Designing an antibody Fv against ribosomal protein eL33

The target is eL33, a protein of the large ribosomal subunit of Tetrahymena thermophila. Its sequence: MAKTSTSPVAPTRLWVKAAFTGFRRSKHTQNSNQALLKLQNVNTKEDVAFYQGKRVVYIYKGQKKNGSNYRTIWGRIGKAHGNNGVAVARFAHNLPPQAIGSVLRVMLYPNRA

The site combines a hydrophobic strand, a short helix and neighbouring loops. The starting Fv: VH: QVQLQESGPGLVKPSETLSLTCTVSGFTYDQYNDHWVRQAPGKGLEWLGVISDEGNTEYNTPFTSRLTISVDTSKNQFSLKLSSVTAADTAVYYCAREDHGALAHWGQGTLVTVSS VL: EIVLTQSPDFQSVTPKEKVTITCRASQSVRTNLHWYQQKPDQSPKLLIKHASYLQSGIPSRFSGSGSGTDFTLTINSLEAEDAATYYCQQSQELPLTFGQGTKLEIK

Structure prediction before any mutation:
Amino acid sequence: MAKTSTSPVAPTRLWVKAAFTGFRRSKHTQNSNQALLKLQNVNTKEDVAFYQGKRVVYIYKGQKKNGSNYRTIWGRIGKAHGNNGVAVARFAHNLPPQAIGSVLRVMLYPNRA
Amino acid sequence: QVQLQESGPGLVKPSETLSLTCTVSGFTYDQYNDHWVRQAPGKGLEWLGVISDEGNTEYNTPFTSRLTISVDTSKNQFSLKLSSVTAADTAVYYCAREDHGALAHWGQGTLVTVSS
Amino acid sequence: EIVLTQSPDFQSVTPKEKVTITCRASQSVRTNLHWYQQKPDQSPKLLIKHASYLQSGIPSRFSGSGSGTDFTLTINSLEAEDAATYYCQQSQELPLTFGQGTKLEIK
């Protein structure tokens, strides 16, 4: 089936799915700017290396009268977390907890025209 | 066990459109990136472009005006069209499937000759 | 565009000897550097991905190392079947680029 995707803020580029599974936690507090991402079809620590440094985006709708407007929070993929294809990502603004379970877009290649 | 096979005409006249199809079989994921690479006789490898399962494409700069890559996920196929060909486009054309940046699975290649 | 320069372009080698092929990138590719073997009239075959990870079915005499800009493919004890052309390829950014190739022949 053809997918219908509308993303008014992201250019047409190669991307892969990642699931936001939760925040990285410390003993005393949640590390809100460190998100755990399960990279789709990535099952080894070796393959996480390809994704390090790549940009990732959370796309959501705004709440204003023009609430059909999409908004973005950008981040970057960091080091592997464990050995099963999970990576730590840092975002420019903390992801809302409501985004847990959401599918994010990992941009595979930098935009260098 | 992913297998790729190129198909299409081996002879194309100058100024016409070169058209190839790659058929992918074996185990396949629902998310993938597939590439076209060519090799002129006696020369090195030249990357042409990539297409995702969602139809997103990127082309190598010299080919942006002449190259179209498309995908048909229902048939497990992707294709290449290169317009306005010249003798410089004579090459073996390979399709390949990416494995996290590496081109892990290659077709056997098909020679396309551009000649009057 | 990232240019990959291999060295040497050509090497004639006696069986059982150690062979070293280098690939230098014009800018950092992290570990996004892959090695291929191509025999005459065949498609390229992936040997090593991500600088150092040997692919299933590839003999253990092949190894890879490096990060950033300098990478090495090593064949510890060359066998006659290893006569081929070897390419490096980067996947740090598009366009994907290949080295010019290193041809190994048996003496």

Numbering is sequential along each chain; binder residues are marked VH or VL, and unmarked residues are the target's. Initially, VH His100 sits among Val42, Asp47, Phe50 and Tyr51, other VH residues cover Leu14 to Lys17, and VL meets the helix, Tyr109 and Pro110. All structures and outcomes here are computed predictions, and real binding may differ.

Q: What happens with VH Asp30→Tyr, VH Ser52→Val, VH His100→Tyr and VL Thr31→Val?

A: The design ranks far lower than the start, with no reliable pose. Three of these positions hardly met the target, but VH His100, in CDR-H3, hydrogen-bonded to Tyr51 and the Asn41 backbone, making its replacement the likeliest cause.

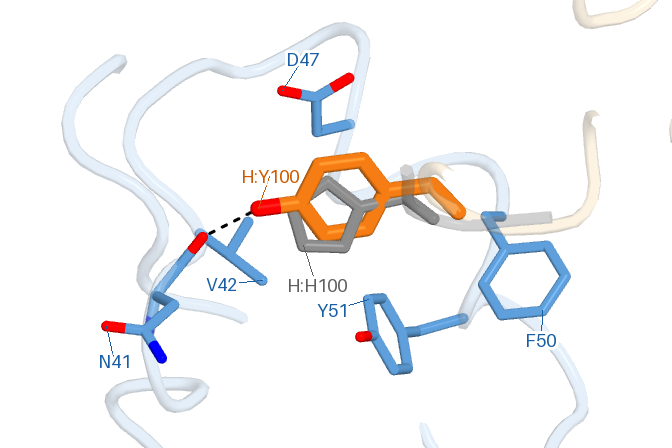
VH His100→Tyr, old side chain gray and new orange, with target residues including Asn41, Phe50 and Tyr51 in blue. Here and below, any dashes link polar atoms that lie close in one sampled model; a bond that most other predictions lack is treated as absent in the text.

Q: How about VH Tyr29→Asp, VH Asn33→Tyr and VL Asn32→Ser?

A: This ranks lower than the start. The new CDR-H1 tyrosine packs against Leu14, Val16 and Leu108 and bonds to the Trp15 backbone. However, the smaller VH Asp29 and VL Ser32 only graze Asn41 and Phe50, respectively, and that lost packing may outweigh the gain.

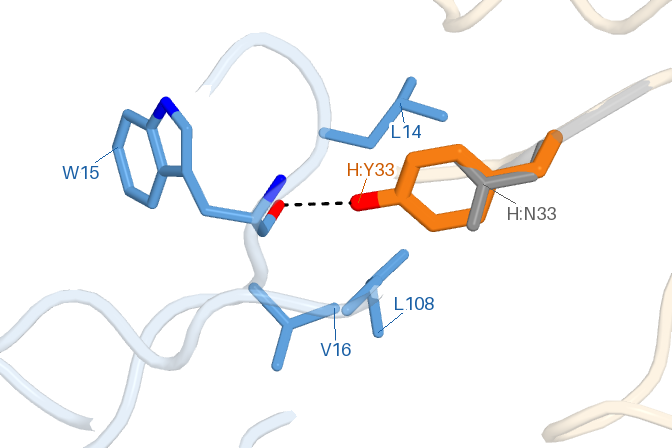
VH Asn33→Tyr beside Leu14, Trp15, Val16 and Leu108.

Q: What follows from VH Ser52→Phe, VH Asp53→Tyr, VL His50→Lys and VL Leu94→Tyr?

A: It ranks far lower and cannot be placed confidently. VL His50 had rested on Phe50, and VL Leu94 on Tyr109. Disturbing both while enlarging two CDR-H2 residues may spoil the fit.

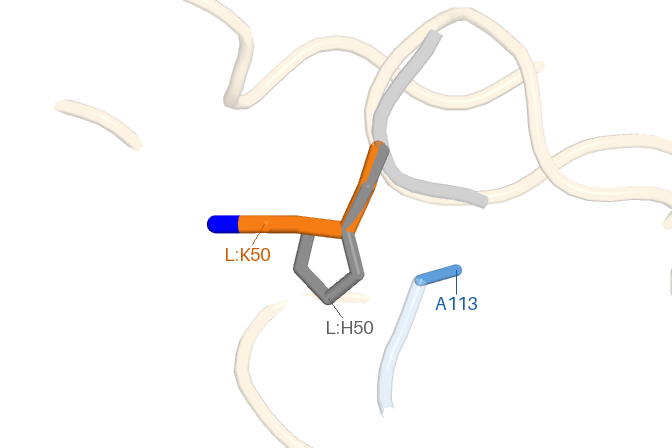
VL His50→Lys near Ala113, with the old binder laid onto the new pose.

Q: And VH Gln31→Phe, VH Gly101→Ile, VL His50→Lys and VL Leu94→Ile?

A: Together they rank lower than the start. The lysine bonds to the backbone of Ala49, Phe50 and Gln52, and VH Ile101 reaches Lys54. But VH Phe31 loses glutamine's bond to the Lys17 backbone, the pose shifts, and VH His100 gives up its Asn41 bond and Val42 packing.

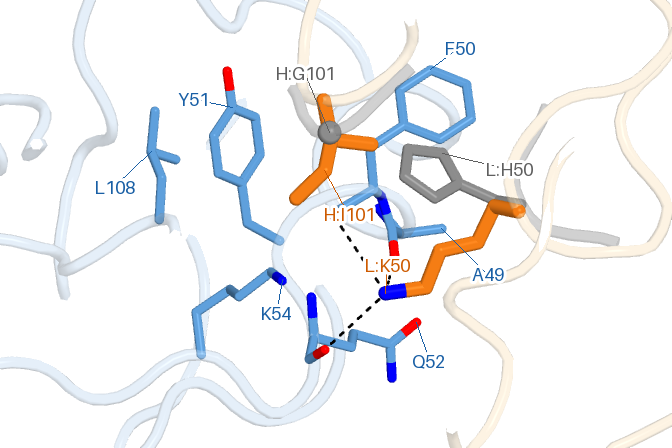
VL His50→Lys and VH Gly101→Ile near Ala49, Phe50, Gln52 and Lys54, with the old binder laid onto the new pose.

Q: What does VH Asn33→Phe do alone?

A: It ranks higher and becomes the running best. Asparagine only brushed Leu14 and Leu108, whereas phenylalanine packs against both and Val16, probably shielding this hydrophobic patch from water. Nearby, VH Asp30 gains a hydrogen bond to Asn41, and VH Gln31 one to the Trp15 backbone.

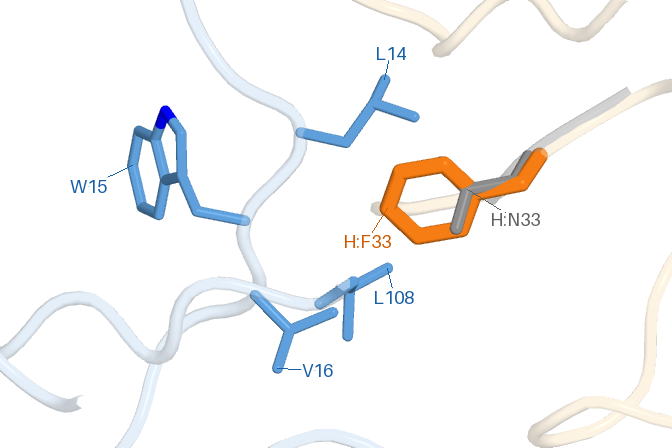
VH Asn33→Phe beside Leu14, Trp15, Val16 and Leu108.

Q: Suppose we add VH Gln31→Tyr, VH Glu58→Trp, VH His100→Phe and VL Leu94→Val?

A: The result ranks far lower than the running best, without a dependable pose. VH Gln31 and VH His100 both bonded to the target's backbone, and these larger rings plausibly cannot reproduce that geometry.

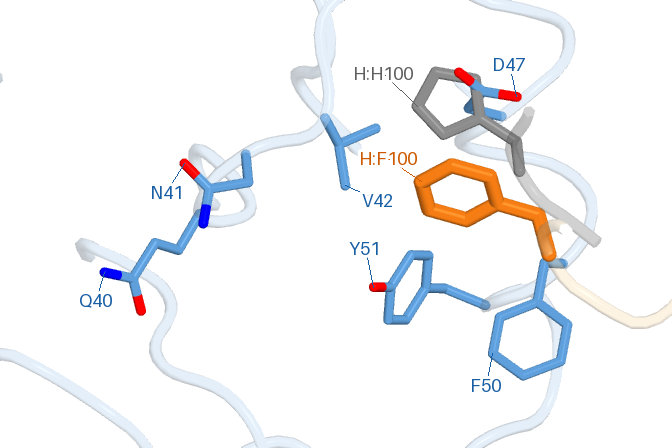
VH His100→Phe among Asn41, Asp47, Phe50 and Tyr51.

Q: What of VH Tyr29→Ile, VH Ala104→Lys, VL Thr31→Lys and VL Ser52→Thr?

A: This ranks slightly higher, and all four carry forward. Isoleucine lies against Asn41 as tyrosine did, while the others make no lasting contact. VL Arg30 gains a bond to the Gln52 backbone, but the contacts do not clearly explain the improvement.

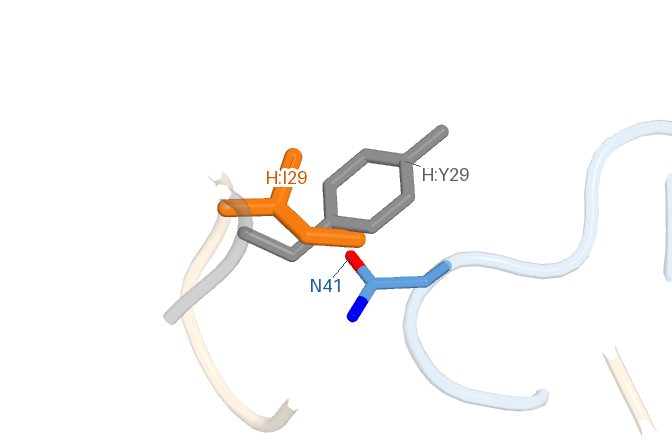
VH Tyr29→Ile beside Asn41.

Q: How do VH Asp99→Gln, VL Asn32→Ser and VL Thr52→Ser fare?

A: They rank about level, so the running best stays. Glutamine removes a negative charge near Asp47, which should help, but VL Ser32 gives up packing on Phe50 and VL Arg30 leaves Gln52. The effects may cancel.

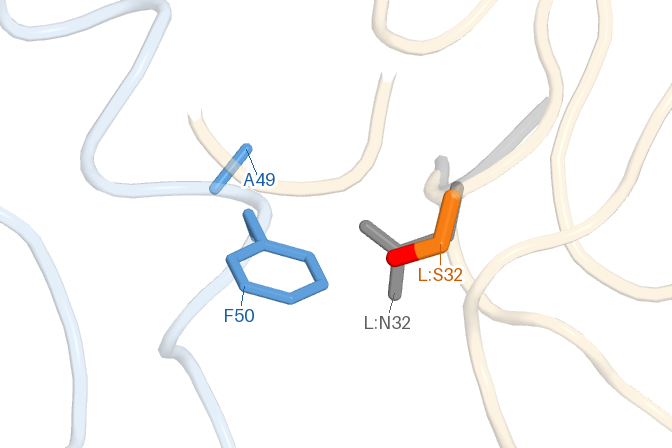
VL Asn32→Ser beside Ala49 and Phe50.

Q: What about VH Tyr32→Phe, VH Glu98→Gln and VH Ala102→Ser?

A: Ranking slightly higher, this becomes the running best. In the previous one, VH Glu98 only skimmed Phe50 and Tyr109; the neutral glutamine in CDR-H3 hydrogen-bonds to Tyr109. The other two make no steady contact but could influence loop shape, so credit remains uncertain.

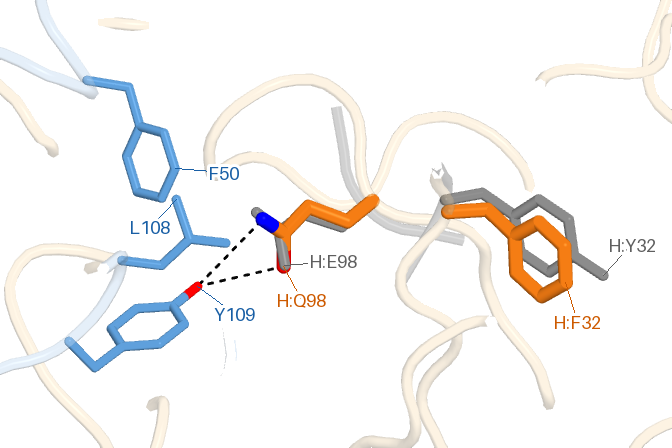
VH Glu98→Gln and VH Tyr32→Phe with Phe50, Leu108 and Tyr109.

Q: What does VH Phe33→Ala do alone?

A: It ranks lower. A methyl group cannot reach Leu14, Val16 and Leu108, and the neighbouring CDR-H1 bonds to Asn41 and Trp15 disappear too. The ring therefore seems both to cover the patch and to position its loop.

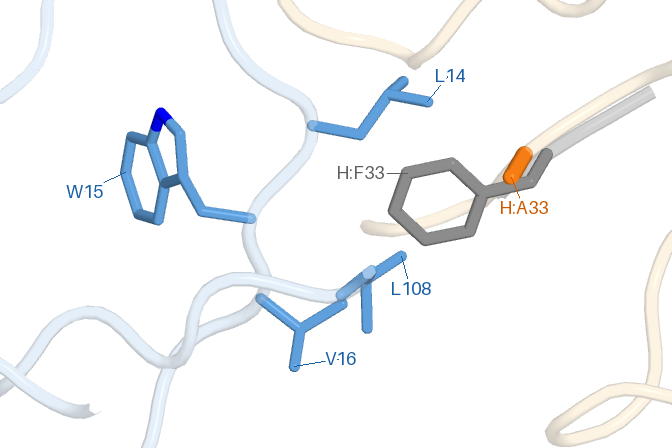
VH Phe33→Ala beside Leu14, Trp15, Val16 and Leu108.

Q: Where do VH Gly101→Leu, VL Asn32→Ser and VL Gln92→Tyr lead?

A: To a lower rank. Leucine reaches Leu108, but serine loses Phe50 and tyrosine remains peripheral. The bonds from VH Gln98 to Tyr109 and VH Asp30 to Asn41 also vanish, perhaps because added bulk displaces the loops.

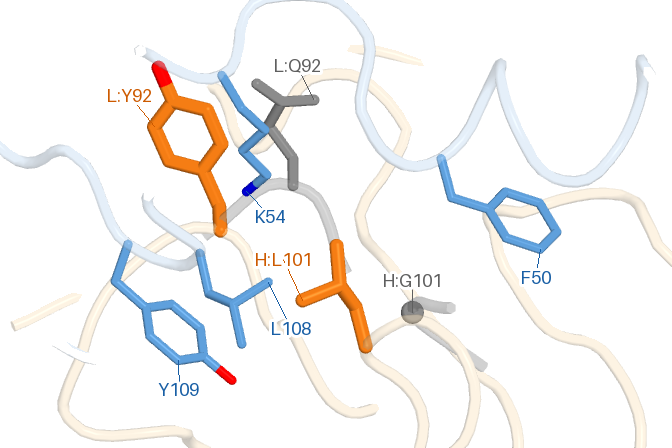
VH Gly101→Leu and VL Gln92→Tyr with Phe50, Lys54, Leu108 and Tyr109.

Q: And VH Asp30→Thr, VH Asn56→Leu and VL Asn32→Val?

A: The design ranks lower. VH Thr30 still bonds to Gln40 and, through its backbone, Asn41, and valine still meets Phe50. In CDR-H2, however, leucine's side chain cannot make asparagine's hydrogen bond to the Arg13 backbone. VH His100 also slips off Phe50, and either loss could matter.

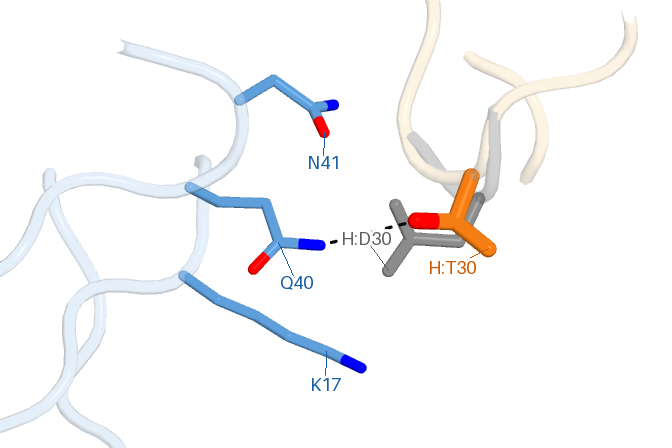
VH Asp30→Thr near Lys17, Gln40 and Asn41.

Q: What comes of VH His100→Phe, VL Arg30→Tyr and VL Glu93→Met?

A: This combination ranks far lower. Phenylalanine keeps most of histidine's packing but lacks the ring nitrogens that bonded to Asn41 and Tyr51, suggesting that filling this pocket is not enough. Tyrosine retains contact with Gln52, while methionine loses Pro110, another possible cost.

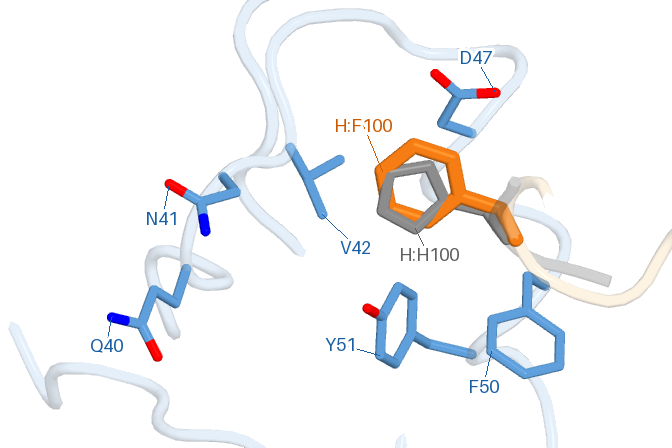
VH His100→Phe among Asn41, Val42, Asp47, Phe50 and Tyr51.

Q: How about VH His100→Val, VL Arg30→Tyr, VL Asn32→Trp and VL Ser91→Ile?

A: These rank lower. Valine touches Asp47 and Phe50 without histidine's hydrogen bonds, and VL Tyr30 trades Gln52 for Ala113. Tryptophan and isoleucine both pack against Phe50, apparently without making up the difference.

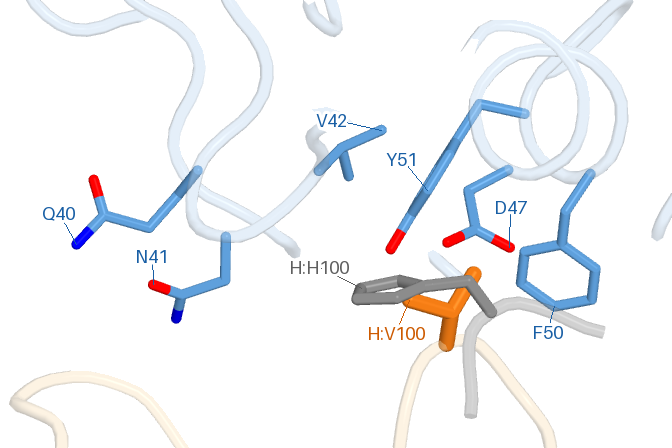
VH His100→Val among Asn41, Asp47, Phe50 and Tyr51.

Q: What happens with VH Ile29→Asp, VH Phe33→Tyr, VH Asp53→Ser and VL Gln92→Tyr?

A: It ranks lower than the running best. VH Tyr33 bonds to the Trp15 backbone and keeps Leu108, but no longer packs against Leu14 or Val16. Its hydroxyl may pull the ring aside, although both designs with this tyrosine also carry VH Asp29, so their effects cannot be separated.

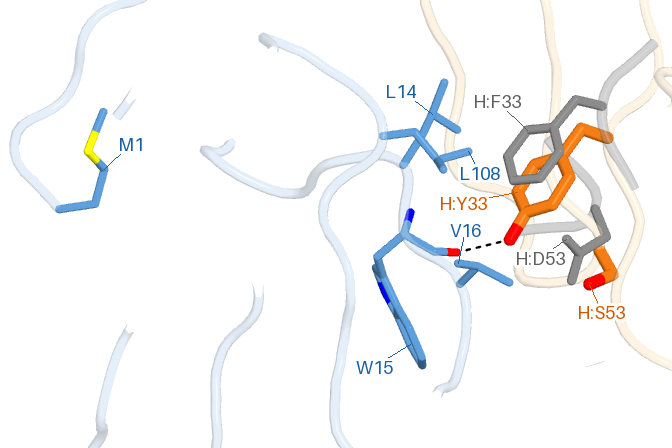
VH Phe33→Tyr and VH Asp53→Ser with Leu14, Trp15, Val16 and Leu108.

Q: Suppose we make VH Asn56→Glu, VH His100→Asn and VL Gln92→Trp?

A: The rank is lower. VH Asn100 bonds to Asp47 and Tyr51 but loses Asn41, Val42 and Phe50, so polarity alone seems insufficient. Glutamate drops the Arg13 backbone bond, and tryptophan's new contacts with Gly53 and Lys54 apparently do not compensate.

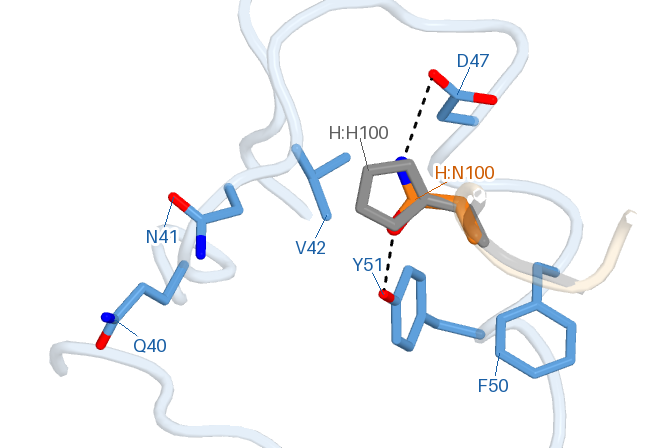
VH His100→Asn among Asn41, Val42, Asp47, Phe50 and Tyr51.

Q: What of VH Asp30→His, VH Gln31→Thr, VL Arg30→Tyr and VL Lys49→Phe?

A: This design ranks lower. The shorter threonine bonds to Gln40 instead of the Trp15 and Lys17 backbone, and the new histidine and tyrosine lose steady contact. In the framework, phenylalanine meets Glu46 but cannot replace lysine's salt bridge to Asp47.

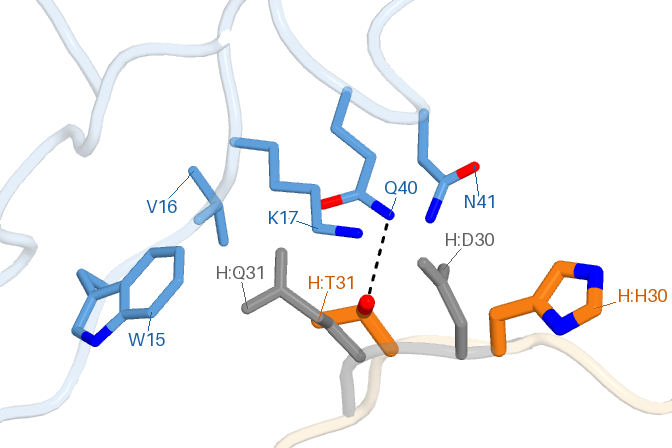
VH Gln31→Thr and VH Asp30→His near Trp15, Lys17, Gln40 and Asn41.

The overall best design carries VH Tyr29→Ile, VH Tyr32→Phe, VH Asn33→Phe, VH Glu98→Gln, VH Ala102→Ser, VH Ala104→Lys, VL Thr31→Lys and VL Ser52→Thr. It ranks far higher than the start, with a confidently predicted interface. Its sequence: VH: QVQLQESGPGLVKPSETLSLTCTVSGFTIDQFFDHWVRQAPGKGLEWLGVISDEGNTEYNTPFTSRLTISVDTSKNQFSLKLSSVTAADTAVYYCARQDHGSLKHWGQGTLVTVSS VL: EIVLTQSPDFQSVTPKEKVTITCRASQSVRKNLHWYQQKPDQSPKLLIKHATYLQSGIPSRFSGSGSGTDFTLTINSLEAEDAATYYCQQSQELPLTFGQGTKLEIK

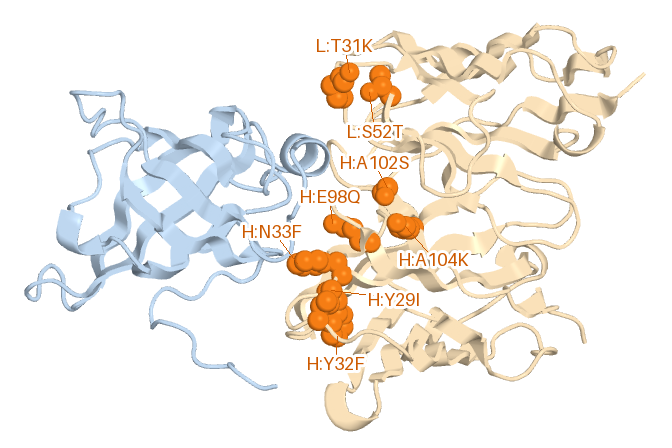
The final complex, target pale blue and binder pale orange, with side chains that differ from the start as orange spheres.

Against this target, the predictions most clearly favor a hydrophobic ring, VH Phe33, over Leu14, Val16 and Leu108. On evidence from combined substitutions, they also favor VH His100, which both packs and hydrogen-bonds beside the helix. Polar side chains complete the VH interface: VH Asp30 for Gln40 and Asn41, VH Gln31 and VH Asn56 for exposed backbone, and VH Gln98 for Tyr109. VL Asn32 and VL His50 cover Phe50, while VL Lys49 pairs with Asp47.

The predictions disfavor shrinking VH Phe33, and combinations that replace VH His100, enlarge VH Gly101 or trade established hydrogen bonds and the salt bridge for hydrophobic bulk.